# Shaping a nanobody against a SnoaL-like domain protein

A lone histidine, able both to pack and to hydrogen-bond, sits in a largely helical site on a SnoaL-like domain protein from Actinomycetes, the target here. Every structure and outcome below is computed, and none comes from an experiment.

Target sequence: MDLVERIAKHRRMAESYRDKYVLQKVQEGESYDEWEFADDAVYTSPYFVADQELVLKDVATHWDTAATIEAKAYGVVFPDWKPVDFKVWPAENGFVQRYRWEGTNVNTGKTMGFYSISFVDTDDDCRIVHWSTYVNDDEYGPFLEAAIGARGPFHGDEYMQALARHFEKHGITL

Starting nanobody: DVQLVESGGGLVQPGGSLRLSCAASESTPLPSVMAWYRQGPGEQRELVAVIFSGGAAIYADSVKGRFTISRDNAKNMVYLLMSNLRPEDTAVYYCNRFRGRPWGQGTQVTVSS

Modelled complex:
Amino acid sequence: MDLVERIAKHRRMAESYRDKYVLQKVQEGESYDEWEFADDAVYTSPYFVADQELVLKDVATHWDTAATIEAKAYGVVFPDWKPVDFKVWPAENGFVQRYRWEGTNVNTGKTMGFYSISFVDTDDDCRIVHWSTYVNDDEYGPFLEAAIGARGPFHGDEYMQALARHFEKHGITL
Amino acid sequence: DVQLVESGGGLVQPGGSLRLSCAASESTPLPSVMAWYRQGPGEQRELVAVIFSGGAAIYADSVKGRFTISRDNAKNMVYLLMSNLRPEDTAVYYCNRFRGRPWGQGTQVTVSS
């Protein structure tokens, strides 16, 4: 695959993630097979799973949590939270993507926002080998405290425990 | 991937109770997020309950207050205690990591008078 084709494919991969998980445009039951993961692909996030590497194919601890659980958890305080900007920088060895997120706290009327940035590395066959996600605590920390009563960085299972406690506190169900 | 085997299903009267078990086939620790699913006759498979490694749990609305998911990390076991069972709870129940594949054989629960 030549450089032009690699860059175009990396852009399409980022846009598929945007459409499927961020904008929720993908119908239930559609595959994520347009995301080709290497067998040993890893996920890292200094804020959400500090000092850990997760198996990327096992997205249950982060990816599926975000797509399935986070929207309900954050939506109690920030029912209008949404991406307001998306940018992608495709490159030869993968892509970088950045989202601006915003929501209005229903209890205070304050609009809060933060960036999230993902670096995605690919191999020679454009399979994902490493997905890493970064946020700034000065922006995201206050949002999380308001949204779920906890703030990172999170170690081990702490983020998931905070989400589950928030569900219990507010009687939220799946 | 960890191989998981469901057991404990059976025939039970309405209002009865059952405890389902999920055993890992290896000595490796259970995944950090485990779940029970079910598929009723002619229905799509649905999520019933989720449990995190620290023991916190989240339930589907249809089972909240009647079912309890639990885990024993030392024994690599996940359980689903089902109480006050109803005919609509009749399904094949599956244990897996949250959104994991492939599916096991499941265990049949039939609630019938």

Numbering runs sequentially along each chain, not by an antibody scheme. Each variant is built on and compared with the incumbent, the best design so far.

Initially, the binder's CDR2 loop lays Phe52 and Ile58 on a hydrophobic patch of target Ile69, Met160, Ala164, Phe167 and Leu174. Its CDR3 loop reaches target Thr68 and Ile69.

## Variant 1

Problem: What follows from the binder edits Val33→Phe in CDR1 and Phe98→Pro in CDR3?

Solution: The pair is predicted to improve binding and is carried forward. Val33 has no lasting contact, whereas Phe33 lies against target His62, Thr65, Ala66 and Met160. Pro98 gives up target Thr68 and Ile69 and only grazes Thr61. The binder shifts, and its Tyr37 hydrogen-bonds to target Thr65. Neither edit can take sole credit.

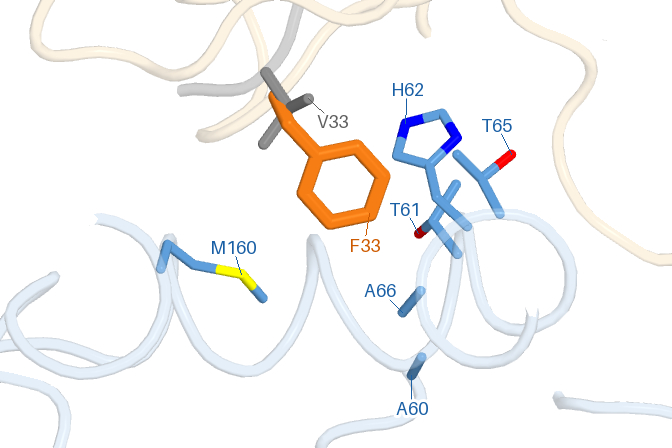
Val33→Phe beside target His62, Thr65, Ala66 and Met160, with the old side chain gray, the new one orange and target residues blue. Each close-up shows one of several predicted models, with close polar atoms joined by dashes; some don't hold up in repeat predictions, and the text doesn't count them.

## Variant 2

Problem: How do Gly54→Arg in CDR2 and Asn96→Tyr in CDR3 fare?

Solution: They are predicted to be deleterious and are dropped. Arg54 meets target Gln161. Tyr96 rests on target Thr61 and His62 but lacks the asparagine's hydrogen bond to that histidine. The added packing may not repay this loss and the accompanying shift in pose.

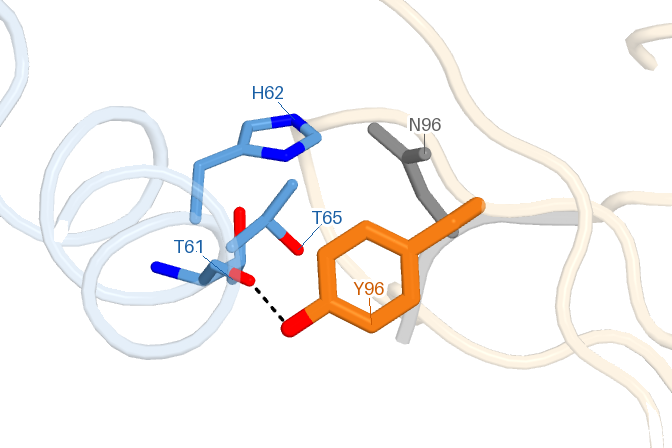
Asn96→Tyr with target Thr61, His62 and Thr65.

## Variant 3

Problem: What about Ser32→Asn, Tyr59→Trp and Pro98→Phe, one in each CDR?

Solution: The modelled interaction gets weaker, so the incumbent stays. Asn32 and Phe98 gain backbone hydrogen bonds to target Asp58 and Thr61, respectively, while Trp59 preserves the backbone bond to target Leu174. However, the binder moves and its Tyr37 loses the bond to target Thr65, one possible cost.

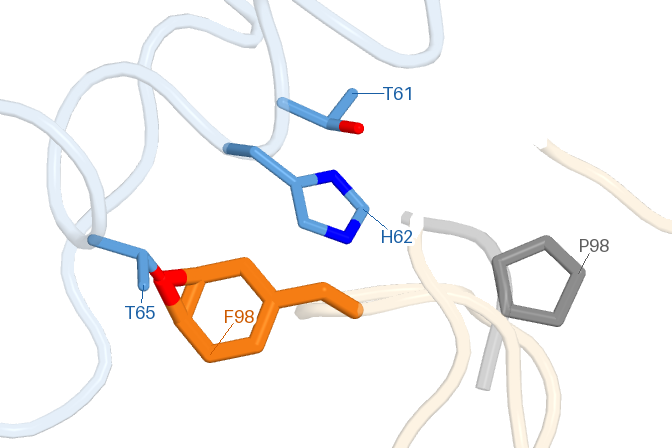
Pro98→Phe near target Thr61, His62 and Thr65, with the old binder laid onto the new pose.

## Variant 4

Problem: What happens when Asn96→Tyr accompanies Gly100→Ile in CDR3?

Solution: The edits are expected to reduce affinity and are discarded. Tyr96 trades the hydrogen bond with target His62 for one with the Thr61 backbone, while Ile100 adds little contact. Both Tyr96 variants shift the pose, hinting that the ring fits poorly, though neither isolates it.

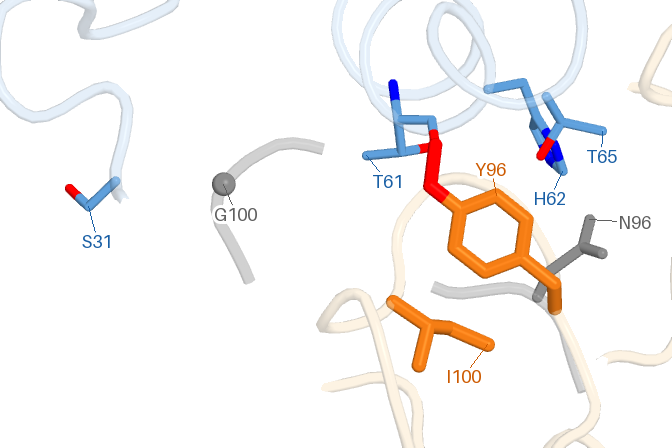
Asn96→Tyr and Gly100→Ile with target Ser31, Thr61, His62 and Thr65.

## Variant 5

Problem: What does Arg99→Trp in CDR3 do alone?

Solution: It is predicted to destabilize the complex, and arginine stays. Arg99 forms a salt bridge with target Asp64 and nestles among target aromatics, including Tyr21, Tyr32 and Trp63. Tryptophan lies on target Thr65 and Thr68 instead. This acidic, aromatic corner apparently suits a flexible cation better than a bulky indole.

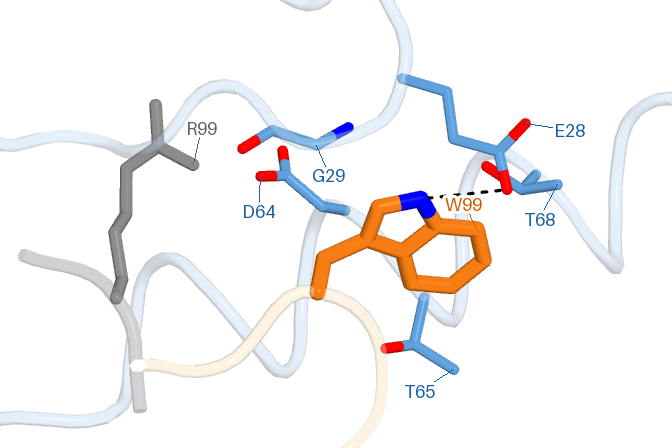
Arg99→Trp near target Asp64, Thr65 and Thr68, with the old binder overlaid on the new pose.

## Variant 6

Problem: How does Phe33→Thr in CDR1 affect the design?

Solution: The edit is predicted to be neutral and is not kept. Threonine loses much of the ring's packing but hydrogen-bonds to target His62. In the shifted pose, binder Lys64 also forms a salt bridge with target Glu168. Polar gains seem to offset the lost bulk.

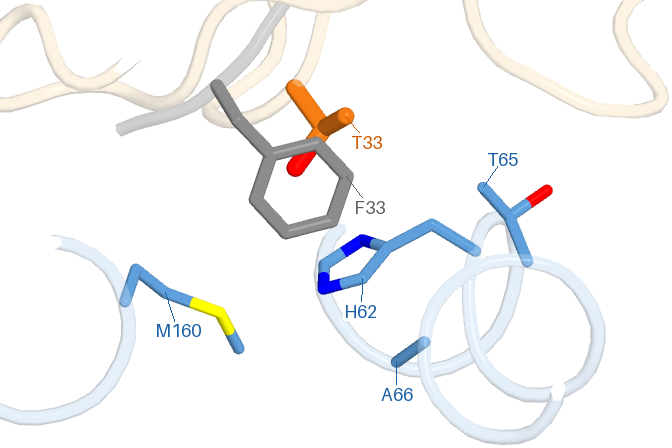
Phe33→Thr with target His62, Thr65, Ala66 and Met160.

## Variant 7

Problem: What comes of Ser53→Arg in CDR2?

Solution: Predicted binding is about the same, so serine remains. A salt bridge replaces the hydrogen bond to target Asp157, but binder Asn96 loses its hold on target His62. The changes may cancel.

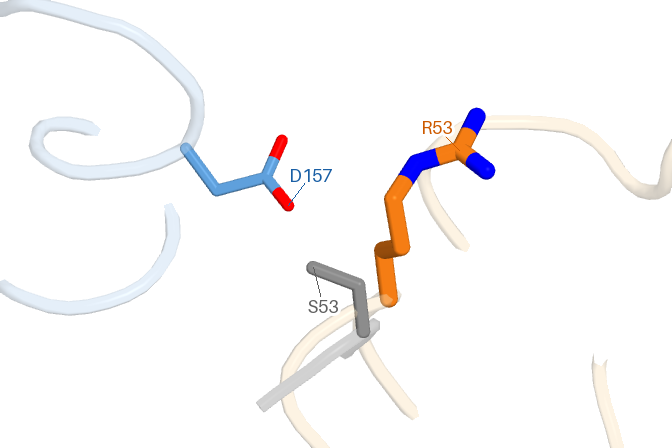
Ser53→Arg beside target Asp157.

## Variant 8

Problem: What is the effect of Ile58→Phe in CDR2?

Solution: It is expected to enhance affinity greatly and joins the incumbent. Isoleucine by this stage engages only target Phe167 and Leu174. Phenylalanine keeps both and adds target Ile69, Leu163 and Ala164. The larger ring probably fills the hydrophobic patch between the helices more completely, outweighing the bond that binder Tyr37 loses to target Thr65 as the pose adjusts.

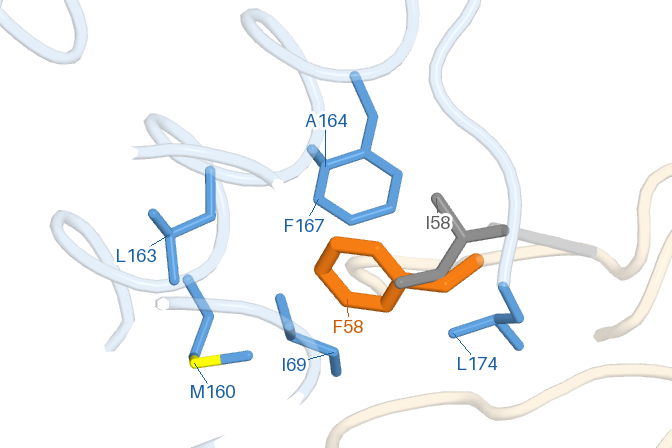
Ile58→Phe among target Ile69, Met160, Leu163, Ala164, Phe167 and Leu174.

## Variant 9

Problem: What do Pro31→Gly and Ser32→His in CDR1 change?

Solution: They are predicted to be neutral, and neither is adopted. Old and new residues alike only brush the target around Asp58, so there is probably little to gain or lose.

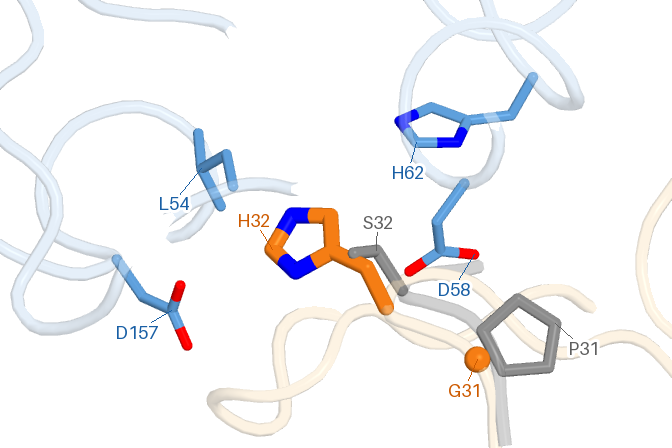
Pro31→Gly and Ser32→His with target Leu54, Asp58, His62 and Asp157.

## Variant 10

Problem: How do Phe33→Leu, Tyr59→Thr and Arg99→Tyr, spanning the three CDRs, combine?

Solution: The modelled interaction is about as strong, and the incumbent stands. Leu33 retains target His62, and Thr59 keeps the backbone bond to target Leu174, which needs no particular side chain. Tyr99 replaces the salt bridge to target Asp64 with a hydrogen bond. Keeping these partners may explain the tolerance.

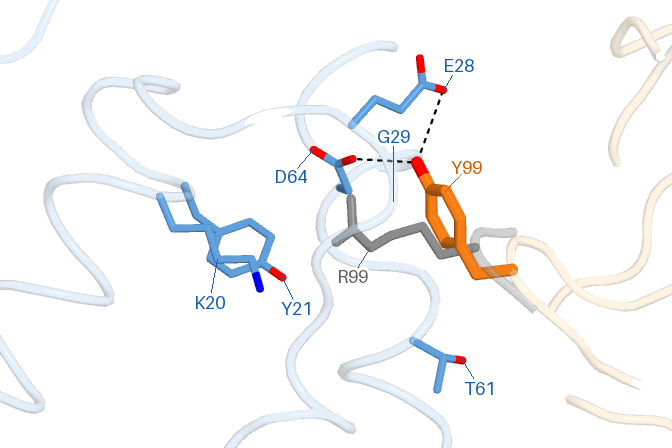
Arg99→Tyr with target Tyr21, Gly29, Thr61 and Asp64.

## Variant 11

Problem: What results from Pro29→Thr and Phe33→Val in CDR1 with Phe52→Trp in CDR2?

Solution: The set is predicted to be beneficial and becomes the incumbent. Phe52 contacts target Asp157 and Met160, whereas Trp52 spans target His62, Ala66, Ile69 and Met160. Val33 retains only the histidine, and binder position 29 still has no lasting contact. The smaller valine plausibly makes room for the indole, although the edits are not separated.

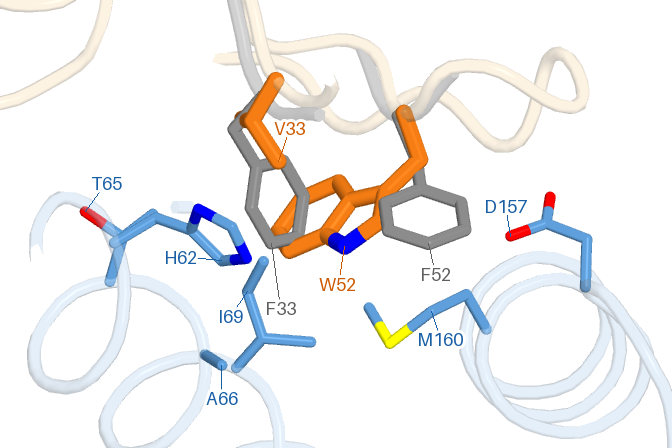
Phe52→Trp and Phe33→Val with target His62, Ala66, Ile69 and Met160.

## Variant 12

Problem: How does Arg99→Lys in CDR3 compare?

Solution: Expected affinity is essentially unchanged, and arginine is retained. Lysine lets go of target Glu30 and Tyr32 but meets Thr61 and preserves the Asp64 salt bridge, suggesting that this partner matters more than arginine's exact shape.

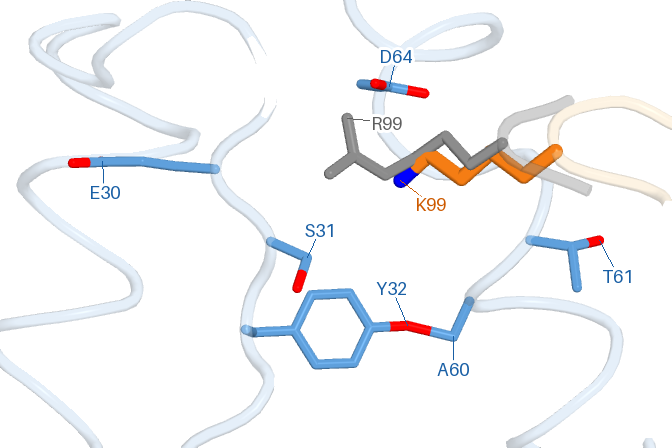
Arg99→Lys with target Glu30, Tyr32, Thr61 and Asp64.

## Variant 13

Problem: Where do Trp52→Val in CDR2 and Pro98→Leu in CDR3 lead?

Solution: They are predicted to impair binding and are dropped. Of the tryptophan's partners, valine reaches only target Met160. Leu98 leaves target His62 for Asp64 and Thr65. Uncovering the surface beneath the indole is a likely cost, though either edit could contribute.

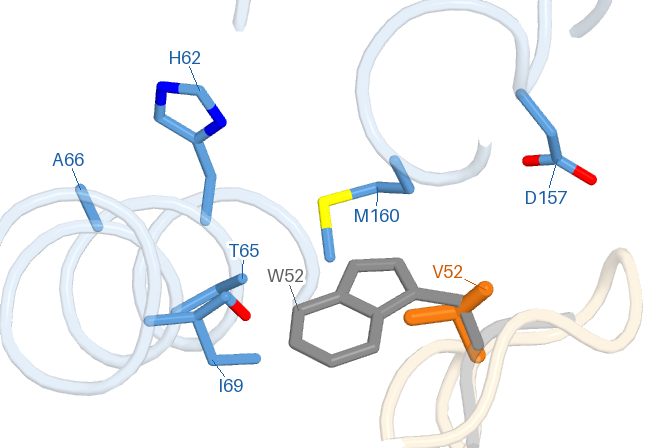
Trp52→Val with target His62, Ala66, Ile69 and Met160.

## Variant 14

Problem: What happens with Arg97→Glu and Pro98→Phe in CDR3?

Solution: The modelled interaction gets much weaker, and both are discarded. Arg97 rests on target Thr61, whereas glutamate brings a negative charge near target Asp58, probably causing repulsion. Phe98 exchanges target His62 for Thr61 and Thr65, and removing proline may also loosen the loop.

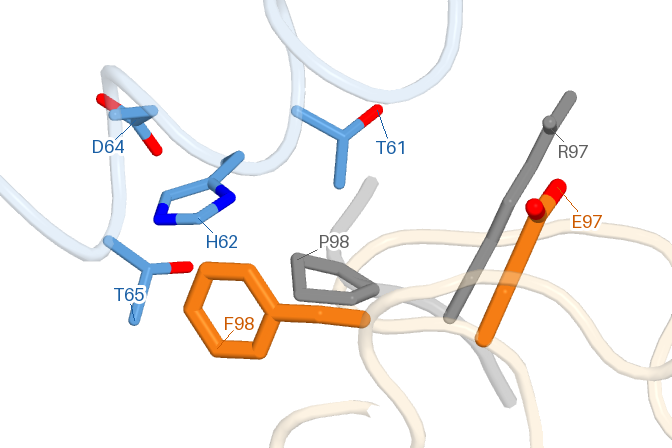
Arg97→Glu and Pro98→Phe with target Thr61, His62, Asp64 and Thr65.

## Variant 15

Problem: How do Phe58→Val in CDR2 and Arg99→Thr in CDR3 fare?

Solution: They are predicted to destabilize the complex severely, so the incumbent holds. Valine keeps only target Phe167 and Leu174 from the ring's broad footprint. Threonine merely skims target Thr61, with no salt bridge to Asp64. The pose shifts, and two separate anchors appear to be compromised together.

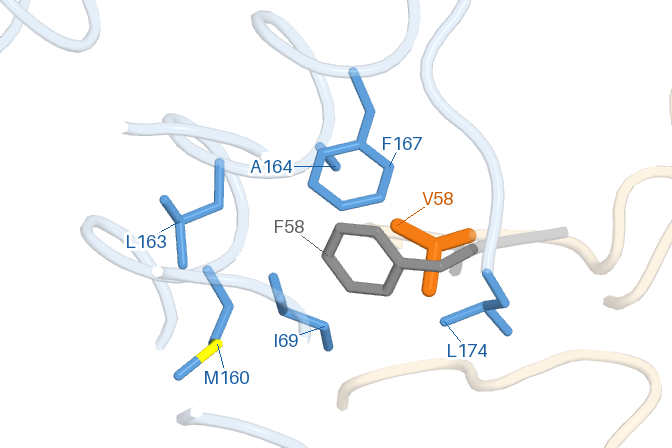
Phe58→Val among target Ile69, Met160, Leu163, Ala164, Phe167 and Leu174.

## Variant 16

Problem: What does Ser32→Arg in CDR1 do?

Solution: It is predicted to be neutral and is not adopted. Serine now hydrogen-bonds to target Asp58, while arginine makes only glancing contacts. New bonds from binder Ser53 and Gly54 to target Asp157 may compensate.

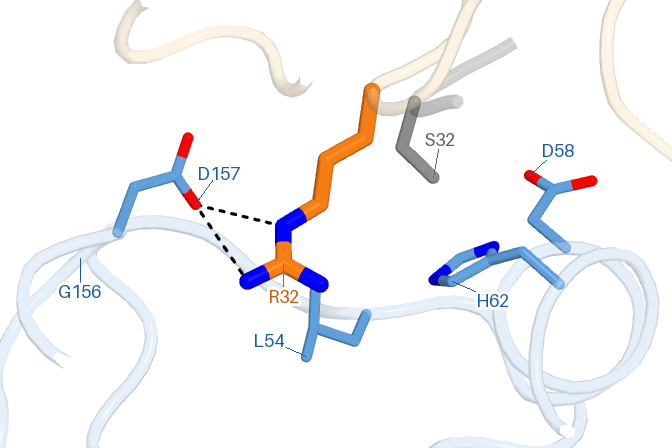
Ser32→Arg with target Leu54, Asp58, His62 and Asp157.

## What this target wants

Variant 11 is the overall best, with predicted binding far better than the start. It carries Pro29→Thr, Phe52→Trp, Ile58→Phe and Phe98→Pro, with position 33 back at valine.

Final nanobody: DVQLVESGGGLVQPGGSLRLSCAASESTTLPSVMAWYRQGPGEQRELVAVIWSGGAAFYADSVKGRFTISRDNAKNMVYLLMSNLRPEDTAVYYCNRPRGRPWGQGTQVTVSS

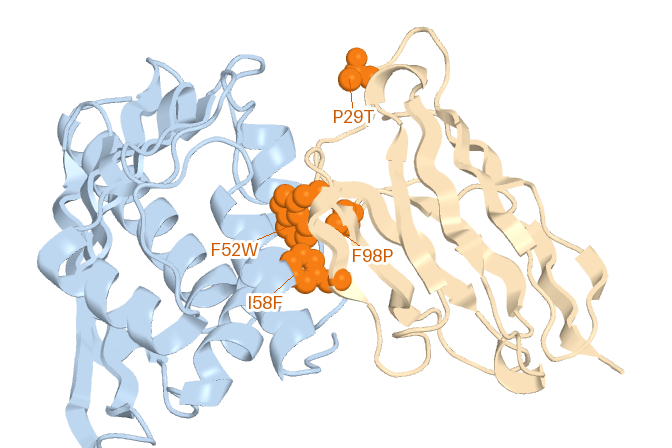
The final complex, with the target pale blue, the binder pale orange and side chains that differ from the start as orange spheres.

The predictions favor large aromatics in CDR2. The clearest case is binder Phe58, covering the patch around target Ile69, Leu163 and Phe167. Binder Trp52, paired with a small Val33, covers target His62 and Met160, although its support comes from combined edits.

In CDR3, they favor a side chain at position 99 that reaches target Asp64: arginine, lysine or possibly tyrosine. Binder Asn96 and Pro98 look worth keeping, though neither is changed alone. Binder position 59 holds target Leu174 through its backbone, and positions 31, 33 and 53 appear tolerant.

The models argue against shrinking binder positions 52 and 58, placing tryptophan at 99, or putting an acid at 97 near target Asp58.